The target was a spore coat protein from Bacillales.

Target sequence: MRLPASDLGLMAEHLAAHEGIINKWKRDYLVIQNPALKQLLYTSITIMRDHVRVMLALIDPQQHGPVHLAQIPINQEKFVYHNLTEQEKHIALEARSTSMSMASNNFTSALRMKDANTKHVHFKMADQQVKLQGLYNNIVLQTNSDYTPKATEKEQLKTLQHYLHILNE

Starting binder sequence: MTKEEKDAFLDKLGDLQVALLDLIQKTGNEALFEPMIEEIKKVVAAPESYSEEERKELVRRAEEFIKKYRN

Here is the predicted structure of the unmutated complex.
């Protein structure tokens, strides 16, 4: 099957990004000792390799029928975050940022894609990256590696009351 | 060892370790592959503590082992 040239161009950019990130995460995996972070990073690598498999299948002009992502579990139990080394904390911070960027880039590309199968798959890729970003974010928050100021109740009430009228219109 | 040699070696070990994990998943036989994973883990912890010959031999053995259990 022949693709719209713009869909191919977007996937070429995504394939290059996946290659670089997979290589980086394989190197990170070598130095991680925390079991929960090791498993999350292996899951991340496995997901990214499946993205590459599917994109290459979508680009193959001899591909027949729709292509779909593998069912890879993104559920983590028994996270132990309190004993991360400084290197492991930096890896989690970088992985959170990477997953965020990939979710955004895949979602934006999916909106622009014209082939239905390519478009659908890229929305699913973006969703997987959102889930990974959330898991890495949980690690970062539990290690006190991020600062999150809160709005006051007064600020929240002012906003609420300003827009409440919309519900009655 | 130079920075370039160390990086290339560690890239290779990363590929080998992921290939071993894939074989564990495919076969369900953790006990078969864990000894090689543990050898790689030891070398990664202190790669300069091993001679060039020792590092090359590890890579050769791991590649032969993986090839033996791949289709």
């Amino acid at each position: 099957m022949r693709l719209p040239a713009s869909d191919l161009g977007l996937m070429a950019e995504h394939l290059a990004a996946h290659e670089g990130i997979i290589n980086k995460w394989k190197r990170d995996y070598l130095v991680i000792q925390n079991p929960a972070l090791k498993q999350l990073l292996y899951t991340s690598i496995t997901i990214m390799r499946d993205h590459v498999r599917v994109m290459l299948a979508l680009i193959d002009p001899q591909q027949h029928g729709p292509v779909h992502l593998a069912q890879i579990p993104i559920n983590q139990e028994k996270f132990v975050y309190h004993n991360l080394t400084e290197q492991e904390k930096h890896i989690a911070l970088e992985a959170r940022s990477t997953s965020m960027s990939m979710a955004s880039n895949n979602f934006t590309s999916a909106l622009r894609m014209k082939d239905a199968n390519t478009k659908h798959v890229h929305f699913k890729m973006a969703d997987q990256q959102v889930k990974l970003q959330g898991l890495y974010n949980n690690i970062v928050l539990q290690t006190n590696s991020d600062y999150t100021p809160k709005a006051t109740e007064k600020e929240q009430l002012k906003t609420l009351q300003h827009y409440l009228h919309i519900l009655n219109e | 060892m130079t920075k370039e040699e160390k990086d290339a070696f560690l890239d290779k070990l990363g590929d080998l370790q992921v290939a071993l994990l894939d074989l564990i998943q495919k076969t369900g036989n953790e006990a078969l592959f864990e000894p090689m994973i543990e050898e790689i883990k030891k070398v990664v912890a202190a790669p300069e503590s091993y001679s060039e010959e020792e590092r090359k031999e590890l890579v050769r053995r791991a590649e032969e082992f993986i090839k033996k259990y791949r289709n």

All structures and binding outcomes described here were predicted by computation, and none was measured.

## Step 1

The starting binder, the first parent, received serine in place of Gly14 and leucine in place of Ile40. Gly14, on helix 1, had grazed target Lys26 and Leu30, and Ile40, on helix 2, had just reached that same leucine. The pair was predicted to make the binder less potent, and the parent was kept. The variant could not be placed reliably on the target. Position 14 may have had little room for a side chain, although either edit could have been responsible.

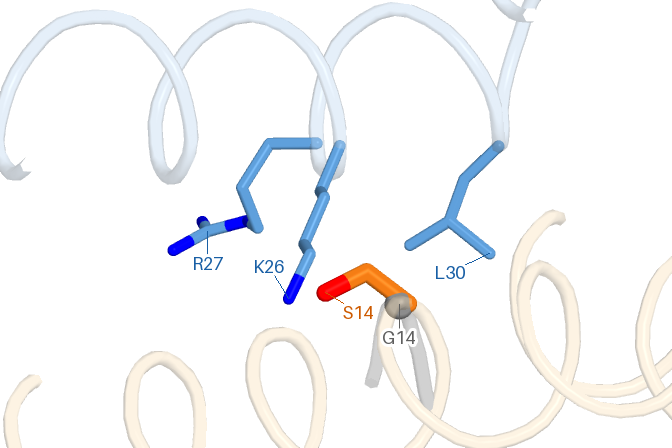
Serine in place of binder Gly14, with the old residue in gray, the new one in orange and target Lys26, Arg27 and Leu30 in blue. Here and below, any dashes link polar atoms that lie close in one sampled model; the discussion ignores those that don't recur across predictions.

## Step 2

Binder helix 1 received glutamate in place of Val18, which had rested against target Lys26, and arginine in place of Leu21, which had lain against target Tyr29 and Tyr42. The predicted effect on binding was unfavorable, and both edits were dropped. No dependable bound arrangement emerged. Charged groups are costly to remove from water, so they were probably poor substitutes at these nonpolar contacts.

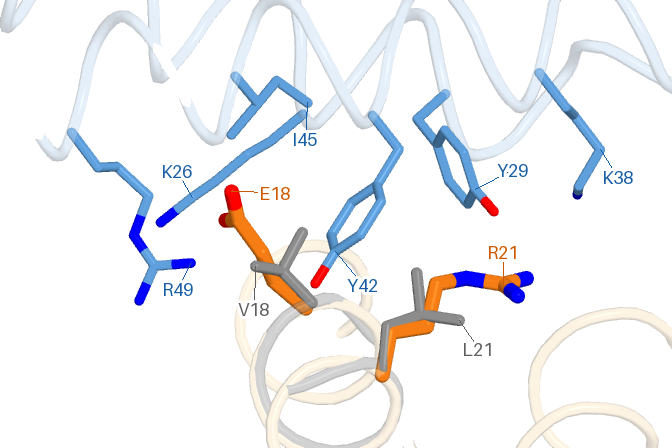
Glutamate and arginine in place of binder Val18 and Leu21, overlaid on the parent's pose near target Lys26, Tyr29 and Tyr42.

## Step 3

The edits were serine in place of Asp7, a helix 1 residue salt-bridged to target Arg27, and alanine in place of Val44, a helix 2 residue touching target Leu30. For predicted binding, the pair was highly beneficial, and the variant became the parent. Ser7 hydrogen-bonded to target Arg27, and Ala44 kept the contact with target Leu30. Elsewhere, binder Val18 gained packing against target Ile45, and binder Lys41 approached the like-charged target Lys38. The smaller alanine may have let helix 2 sit more comfortably, but its contribution was not isolated.

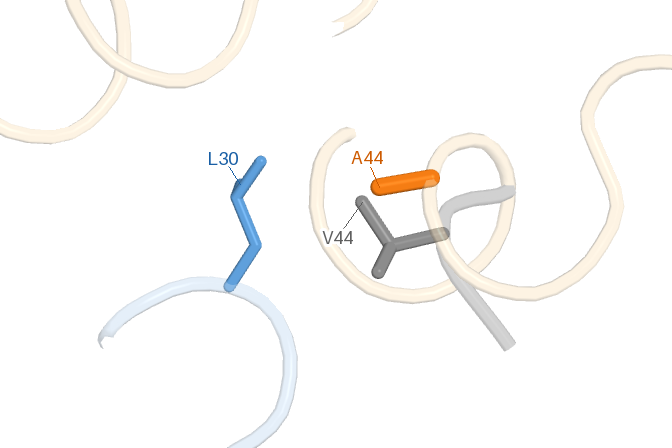
Alanine in place of binder Val44, beside target Leu30.

## Step 4

The binder received phenylalanine in place of Val18 and valine in place of Lys41. Val18 had contacted target Lys26, Ile45 and Arg49, while Lys41, on helix 2, had sat near target Lys38. Binding was expected to stay about level with the parent, which was retained. Phe18 met target Lys26, Tyr29, Tyr42 and Ile45, and Val41 only brushed target Leu30. Binder Asp22 lost its hydrogen bonding to target Tyr42, which may have offset any gain from aromatic packing or reduced charge repulsion.

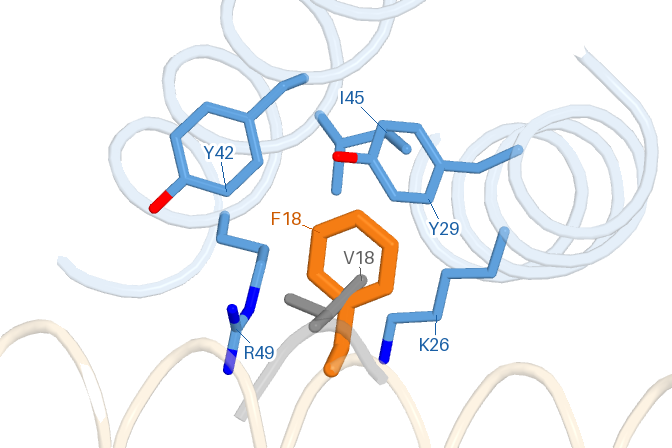
Phenylalanine in place of binder Val18, among target Lys26, Tyr29, Tyr42, Ile45 and Arg49.

## Step 5

The sole edit was glutamate in place of Asp22, a helix 1 residue that had hydrogen-bonded to target Tyr42 and formed a salt bridge with target Arg49. The computed effect on affinity was strongly detrimental, and Asp22 stayed. The variant had no well-defined position on the target. Because the charge was unchanged, the extra methylene probably carried the carboxylate beyond the spot where it could engage both partners.

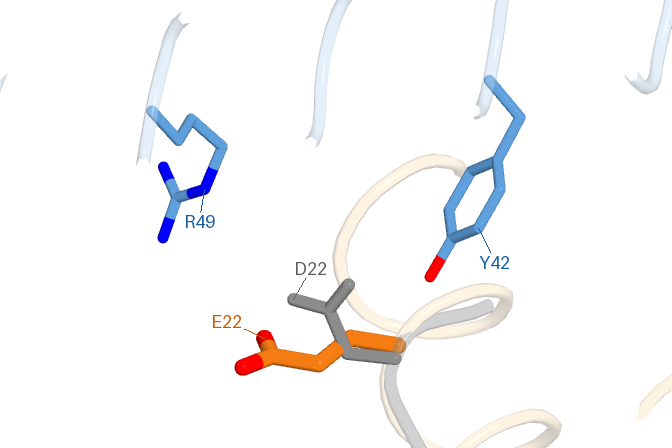
Glutamate in place of binder Asp22, with target Tyr42 and Arg49.

## Step 6

Binder helix 1 received proline in place of Leu10, which had leaned on target Arg27, and phenylalanine in place of Gln25, which had hydrogen-bonded to target Tyr42. In this binder, the edits reduced predicted binding and were not kept. The binder adopted a different pose, with Phe25 against target Tyr42, Ile45 and Arg49 and Pro10 making no consistent contact. Proline lacks a backbone amide hydrogen and may have distorted the helix, although the new ring could also have driven the shift.

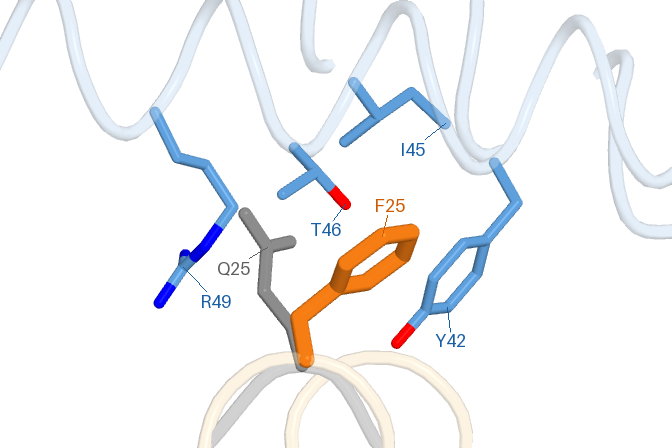
Phenylalanine in place of binder Gln25, with the parent overlaid on the new pose near target Tyr42, Ile45 and Arg49.

## Step 7

The variant carried glutamine in place of both Leu10 and Val18. The leucine had touched target Arg27, and the valine target Lys26, Ile45 and Arg49. These edits were predicted to render the binder far less potent, so the parent stood. No trustworthy complex was obtained. Polar amides were plausibly a poor match for isoleucine and for the hydrocarbon stems of lysine and arginine.

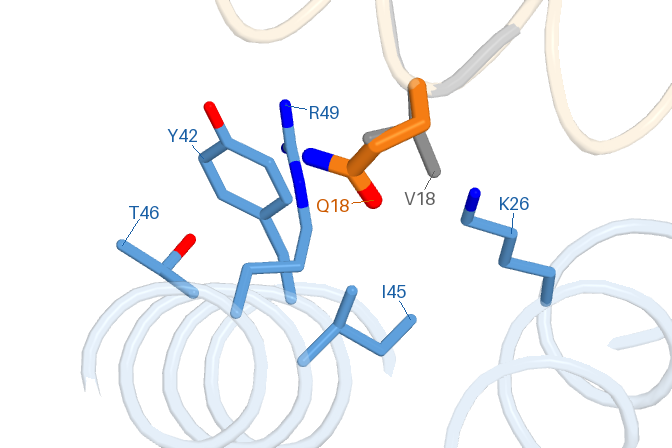
Glutamine in place of binder Val18, overlaid on the parent's pose near target Lys26, Ile45 and Arg49.

## Step 8

The binder received aspartate in place of Ser7, which had hydrogen-bonded to target Arg27, and methionine in place of Phe65, a helix 3 residue with no lasting target contact. The modelled effect on binding was favorable, and both edits passed into a new parent. Asp7 restored the salt bridge to target Arg27, while Met65 made no consistent contact. Charge pairing was the simplest explanation, though an indirect effect of Met65 remained possible. The result also suggested that the gain in step 3 had not depended on serine.

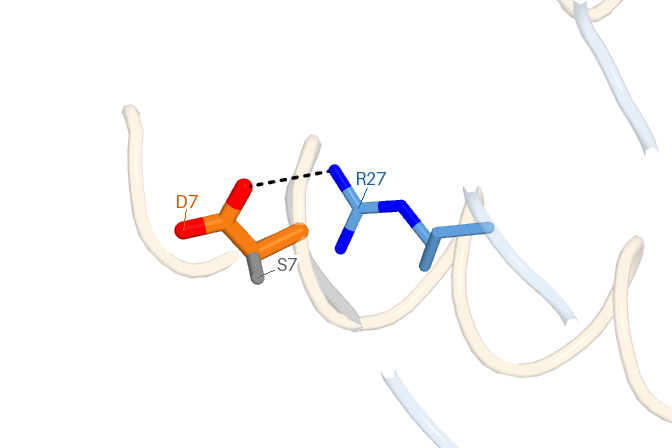
Aspartate in place of binder Ser7, beside target Arg27.

## Step 9

The edits were methionine in place of Leu21, which had contacted target Tyr29 and Tyr42, and tyrosine in place of Ala44, which had contacted target Leu30. For computed binding, the combination was severely detrimental, and it was discarded. Met21 still met both tyrosines, and Tyr44 spread across target Arg27, Leu30 and Val31. Binder Asp7 and Gln25 gained contacts, but binder Leu13 left target Leu30, and hydrogen bonds were lost from binder Asp11 to target Asn23 and from binder Lys41 to the backbone of target Ile32. The bulky Tyr44 may have wedged these partners apart.

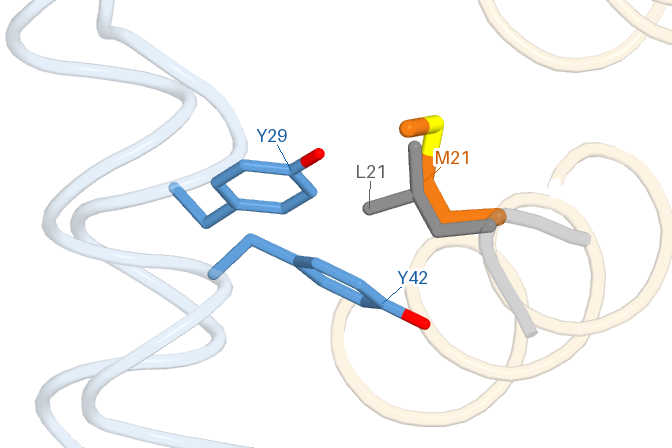
Methionine in place of binder Leu21, with target Tyr29 and Tyr42.

## Step 10

The binder received isoleucine in place of Asp7, a salt-bridge partner of target Arg27, and aspartate in place of Gly14, which had lightly touched target Lys26 and Leu30. Binding was expected to fall sharply relative to the parent, and neither edit was retained. The binding mode was uncertain. Loss of the charge pair, crowding at position 14, or both could have accounted for the decline.

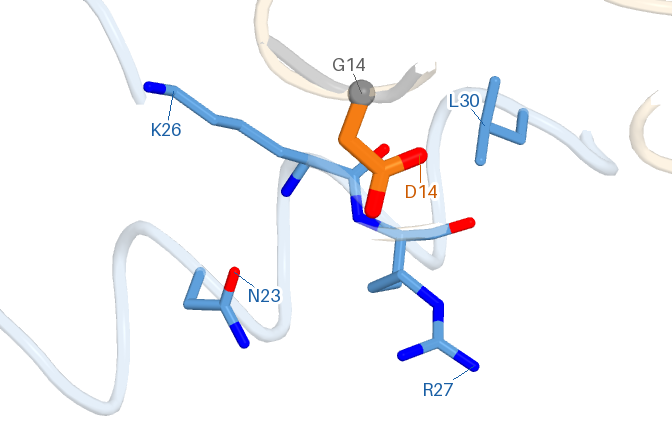
Aspartate in place of binder Gly14, overlaid on the parent's pose near target Asn23, Lys26, Arg27 and Leu30.

## Step 11

This step combined phenylalanine in place of Gln17 with glutamate in place of Ala44. Gln17, on helix 1, had lain against target Tyr29 and Leu30, and Ala44 against the same leucine. The predicted effect on affinity was strongly detrimental, leaving the parent unchanged. With no reliable complex to inspect, the likely causes were excess bulk at either position or a charge beside nonpolar target Leu30.

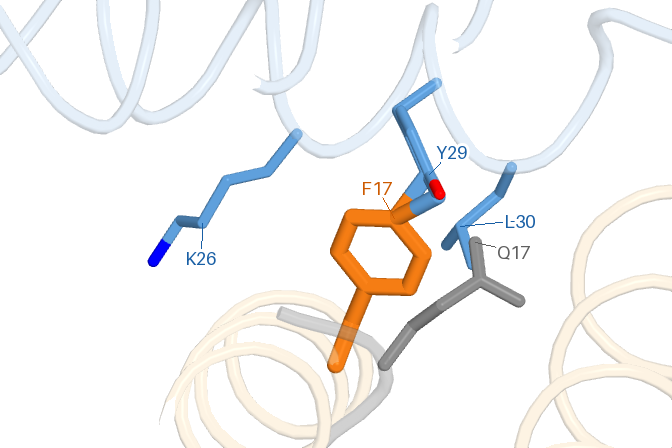
Phenylalanine in place of binder Gln17, with target Lys26, Tyr29 and Leu30.

## Step 12

The binder received glutamine in place of Gly14 and methionine in place of Lys41. Gly14 had skimmed target Lys26 and Leu30, and Lys41 had hydrogen-bonded to the backbone of target Ile32 while lying near target Lys38. Together the edits greatly reduced modelled binding and were set aside. The variant found no convincing placement. Methionine could not supply lysine's hydrogen bond, and glutamine may not have fitted where glycine had.

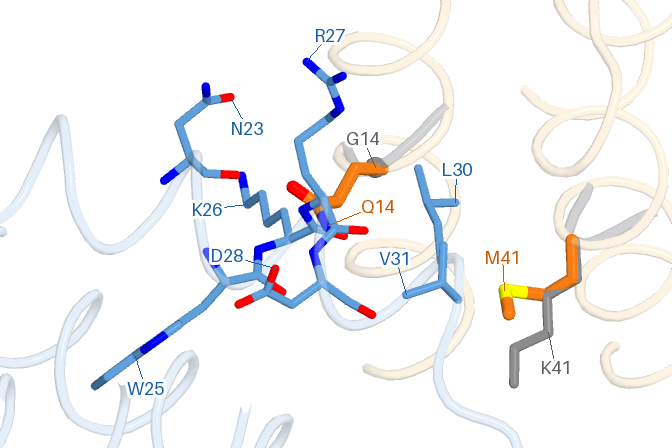
Glutamine and methionine in place of binder Gly14 and Lys41, overlaid on the parent's pose with target Lys26, Arg27 and Leu30.

## Step 13

The single edit was glycine in place of Leu21, whose side chain had packed against target Tyr29 and Tyr42. It was predicted to leave the binder far less potent, and leucine was kept. Gly21 made only marginal contact with target Tyr42. Binder Val18 and Gln25 picked up packing against the target tyrosines, but the hydrogen bonds to target Asn23 and Ile32 disappeared. The edit probably removed a hydrophobic anchor, and flexible glycine may also have loosened the helix.

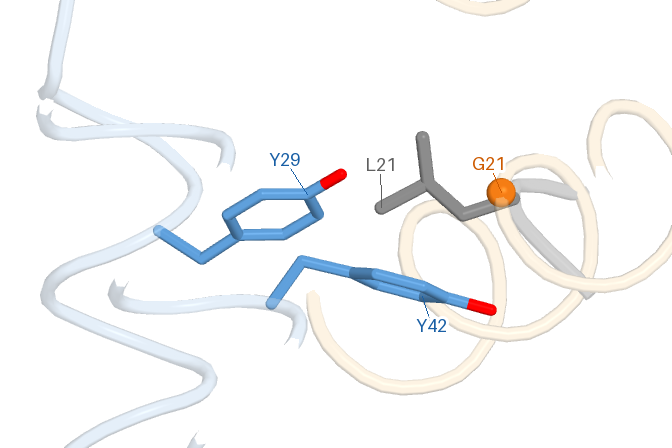
Glycine in place of binder Leu21, with target Tyr29 and Tyr42.

## Step 14

Binder helix 1 received serine in place of Asp11, which had hydrogen-bonded to target Asn23 and formed a salt bridge with target Arg27. The computed effect on binding was unfavorable, and the edit was dropped. Ser11 preserved the hydrogen bond but not the salt bridge, suggesting that the negative charge itself mattered here.

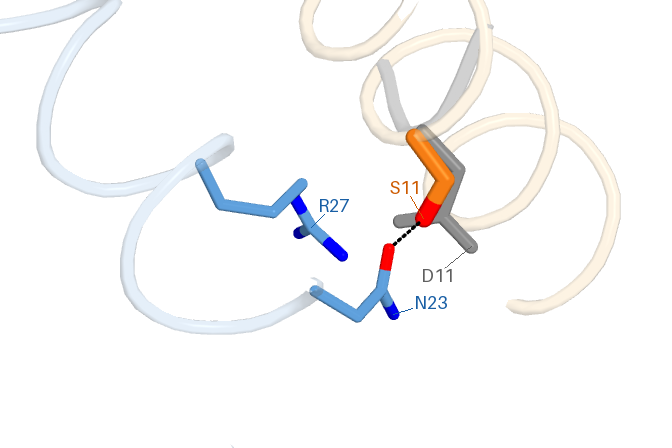
Serine in place of binder Asp11, with target Asn23 and Arg27.

## Step 15

The edit was leucine in place of Asp22, the binder's polar link to target Tyr42 and Arg49. For predicted binding, it was highly detrimental and was not carried forward. The complex could not be modelled with confidence. Leucine offered neither a charge nor side-chain hydrogen bonds, and together with step 5 this pointed to a need for a short acidic residue.

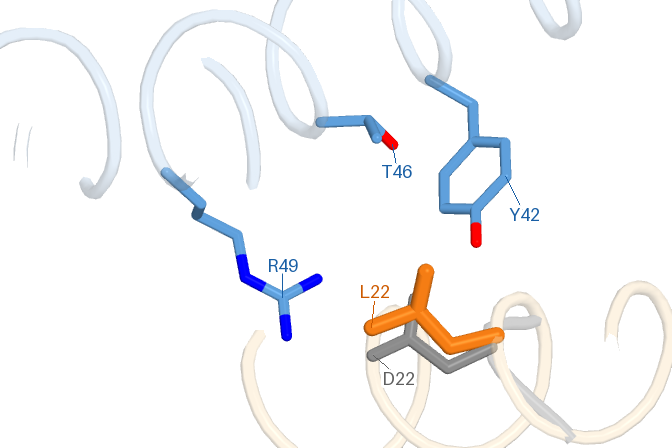
Leucine in place of binder Asp22, overlaid on the parent's pose near target Tyr42, Thr46 and Arg49.

## Step 16

The binder received isoleucine in place of Leu10, which had rested on target Arg27. Binding was expected to decrease relative to the parent, which was retained. Ile10 still packed against that arginine, and binder Asp7 gained a backbone hydrogen bond with it, so the contacts did not explain the loss. Isoleucine's branching next to the backbone may have suited the helix less well.

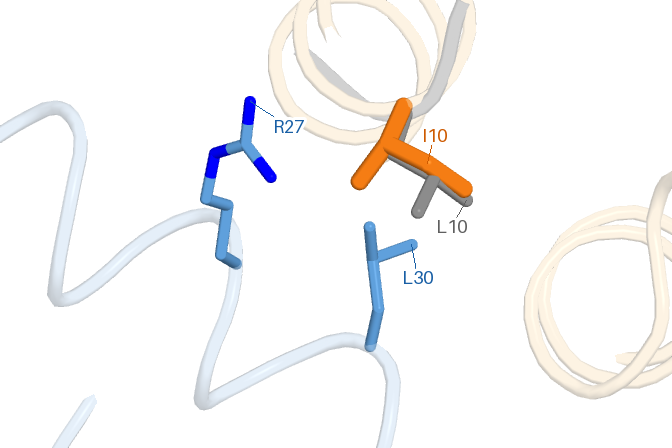
Isoleucine in place of binder Leu10, with target Arg27 and Leu30.

## Step 17

The variant carried alanine in place of Gln17, which had pressed against target Tyr29 and Leu30. The predicted effect on affinity was strongly beneficial, and this design became the parent. Ala17 only grazed those residues, while binder Lys41 gained packing against target Tyr29. Trimming the glutamine probably relieved crowding or removed a polar amide from a largely nonpolar patch, and alanine's preference for helices may also have helped.

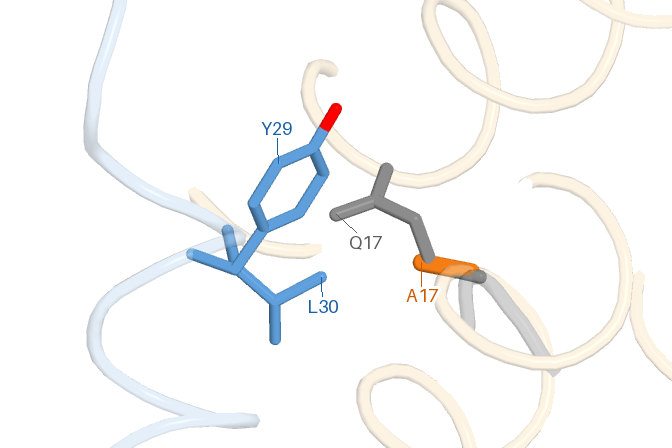
Alanine in place of binder Gln17, with target Tyr29 and Leu30.

## Step 18

The binder received glutamate in place of Asp7, which had paired with target Arg27, and leucine in place of Asp22, which had engaged target Tyr42 and Arg49. In this binder, the edits greatly reduced predicted binding, and the parent was kept. No credible bound structure resulted. Leu22 alone had caused a large decline in step 15 and could have explained this one, leaving the effect of Glu7 unknown.

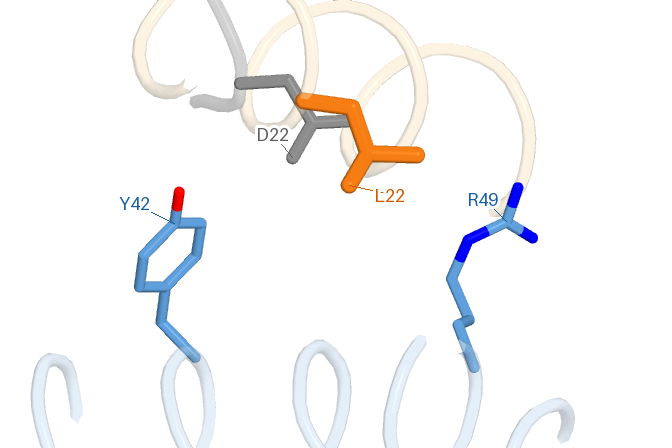
Leucine in place of binder Asp22, with target Tyr42 and Arg49.

## Final design and target preferences

The best design came from step 17 and was predicted to bind far better than the start. It carried alanine in place of Gln17, alanine in place of Val44 and methionine in place of Phe65.

Final binder sequence: MTKEEKDAFLDKLGDLAVALLDLIQKTGNEALFEPMIEEIKKVAAAPESYSEEERKELVRRAEEMIKKYRN

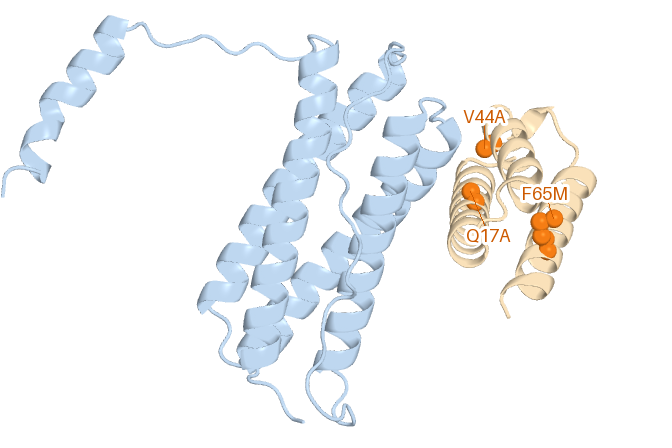
The final complex, with the target in pale blue, the binder in pale orange and the side chains that differ from the start as orange spheres.

The predictions favored acidic residues along binder helix 1, facing the target's basic side chains. Binder Asp7 and Asp11 paired with target Arg27, binder Asp15 with target Lys26, and binder Asp22 with target Arg49 and Tyr42. Single edits supported the charge at position 11 and aspartate specifically at position 22, whereas Asp15 was never varied.

Between these charges, the predictions favored nonpolar packing: binder Leu10 on target Arg27, binder Val18 on target Lys26 and Ile45, and binder Leu21 on target Tyr29 and Tyr42. Around target Leu30, they favored small residues at binder positions 14, 17 and 44, although only Ala17 was tested alone. Binder Leu13 and Lys41 completed that patch, with the lysine also hydrogen-bonding to the backbone of target Ile32.

The clearest changes to avoid, on these predictions, were lengthening Asp22 or making it nonpolar, removing the Leu21 side chain, neutralizing Asp11 and placing isoleucine at position 10. Paired edits also argued, less directly, against added bulk at binder positions 14, 17 and 44 and against polar or charged side chains at positions 18 and 21.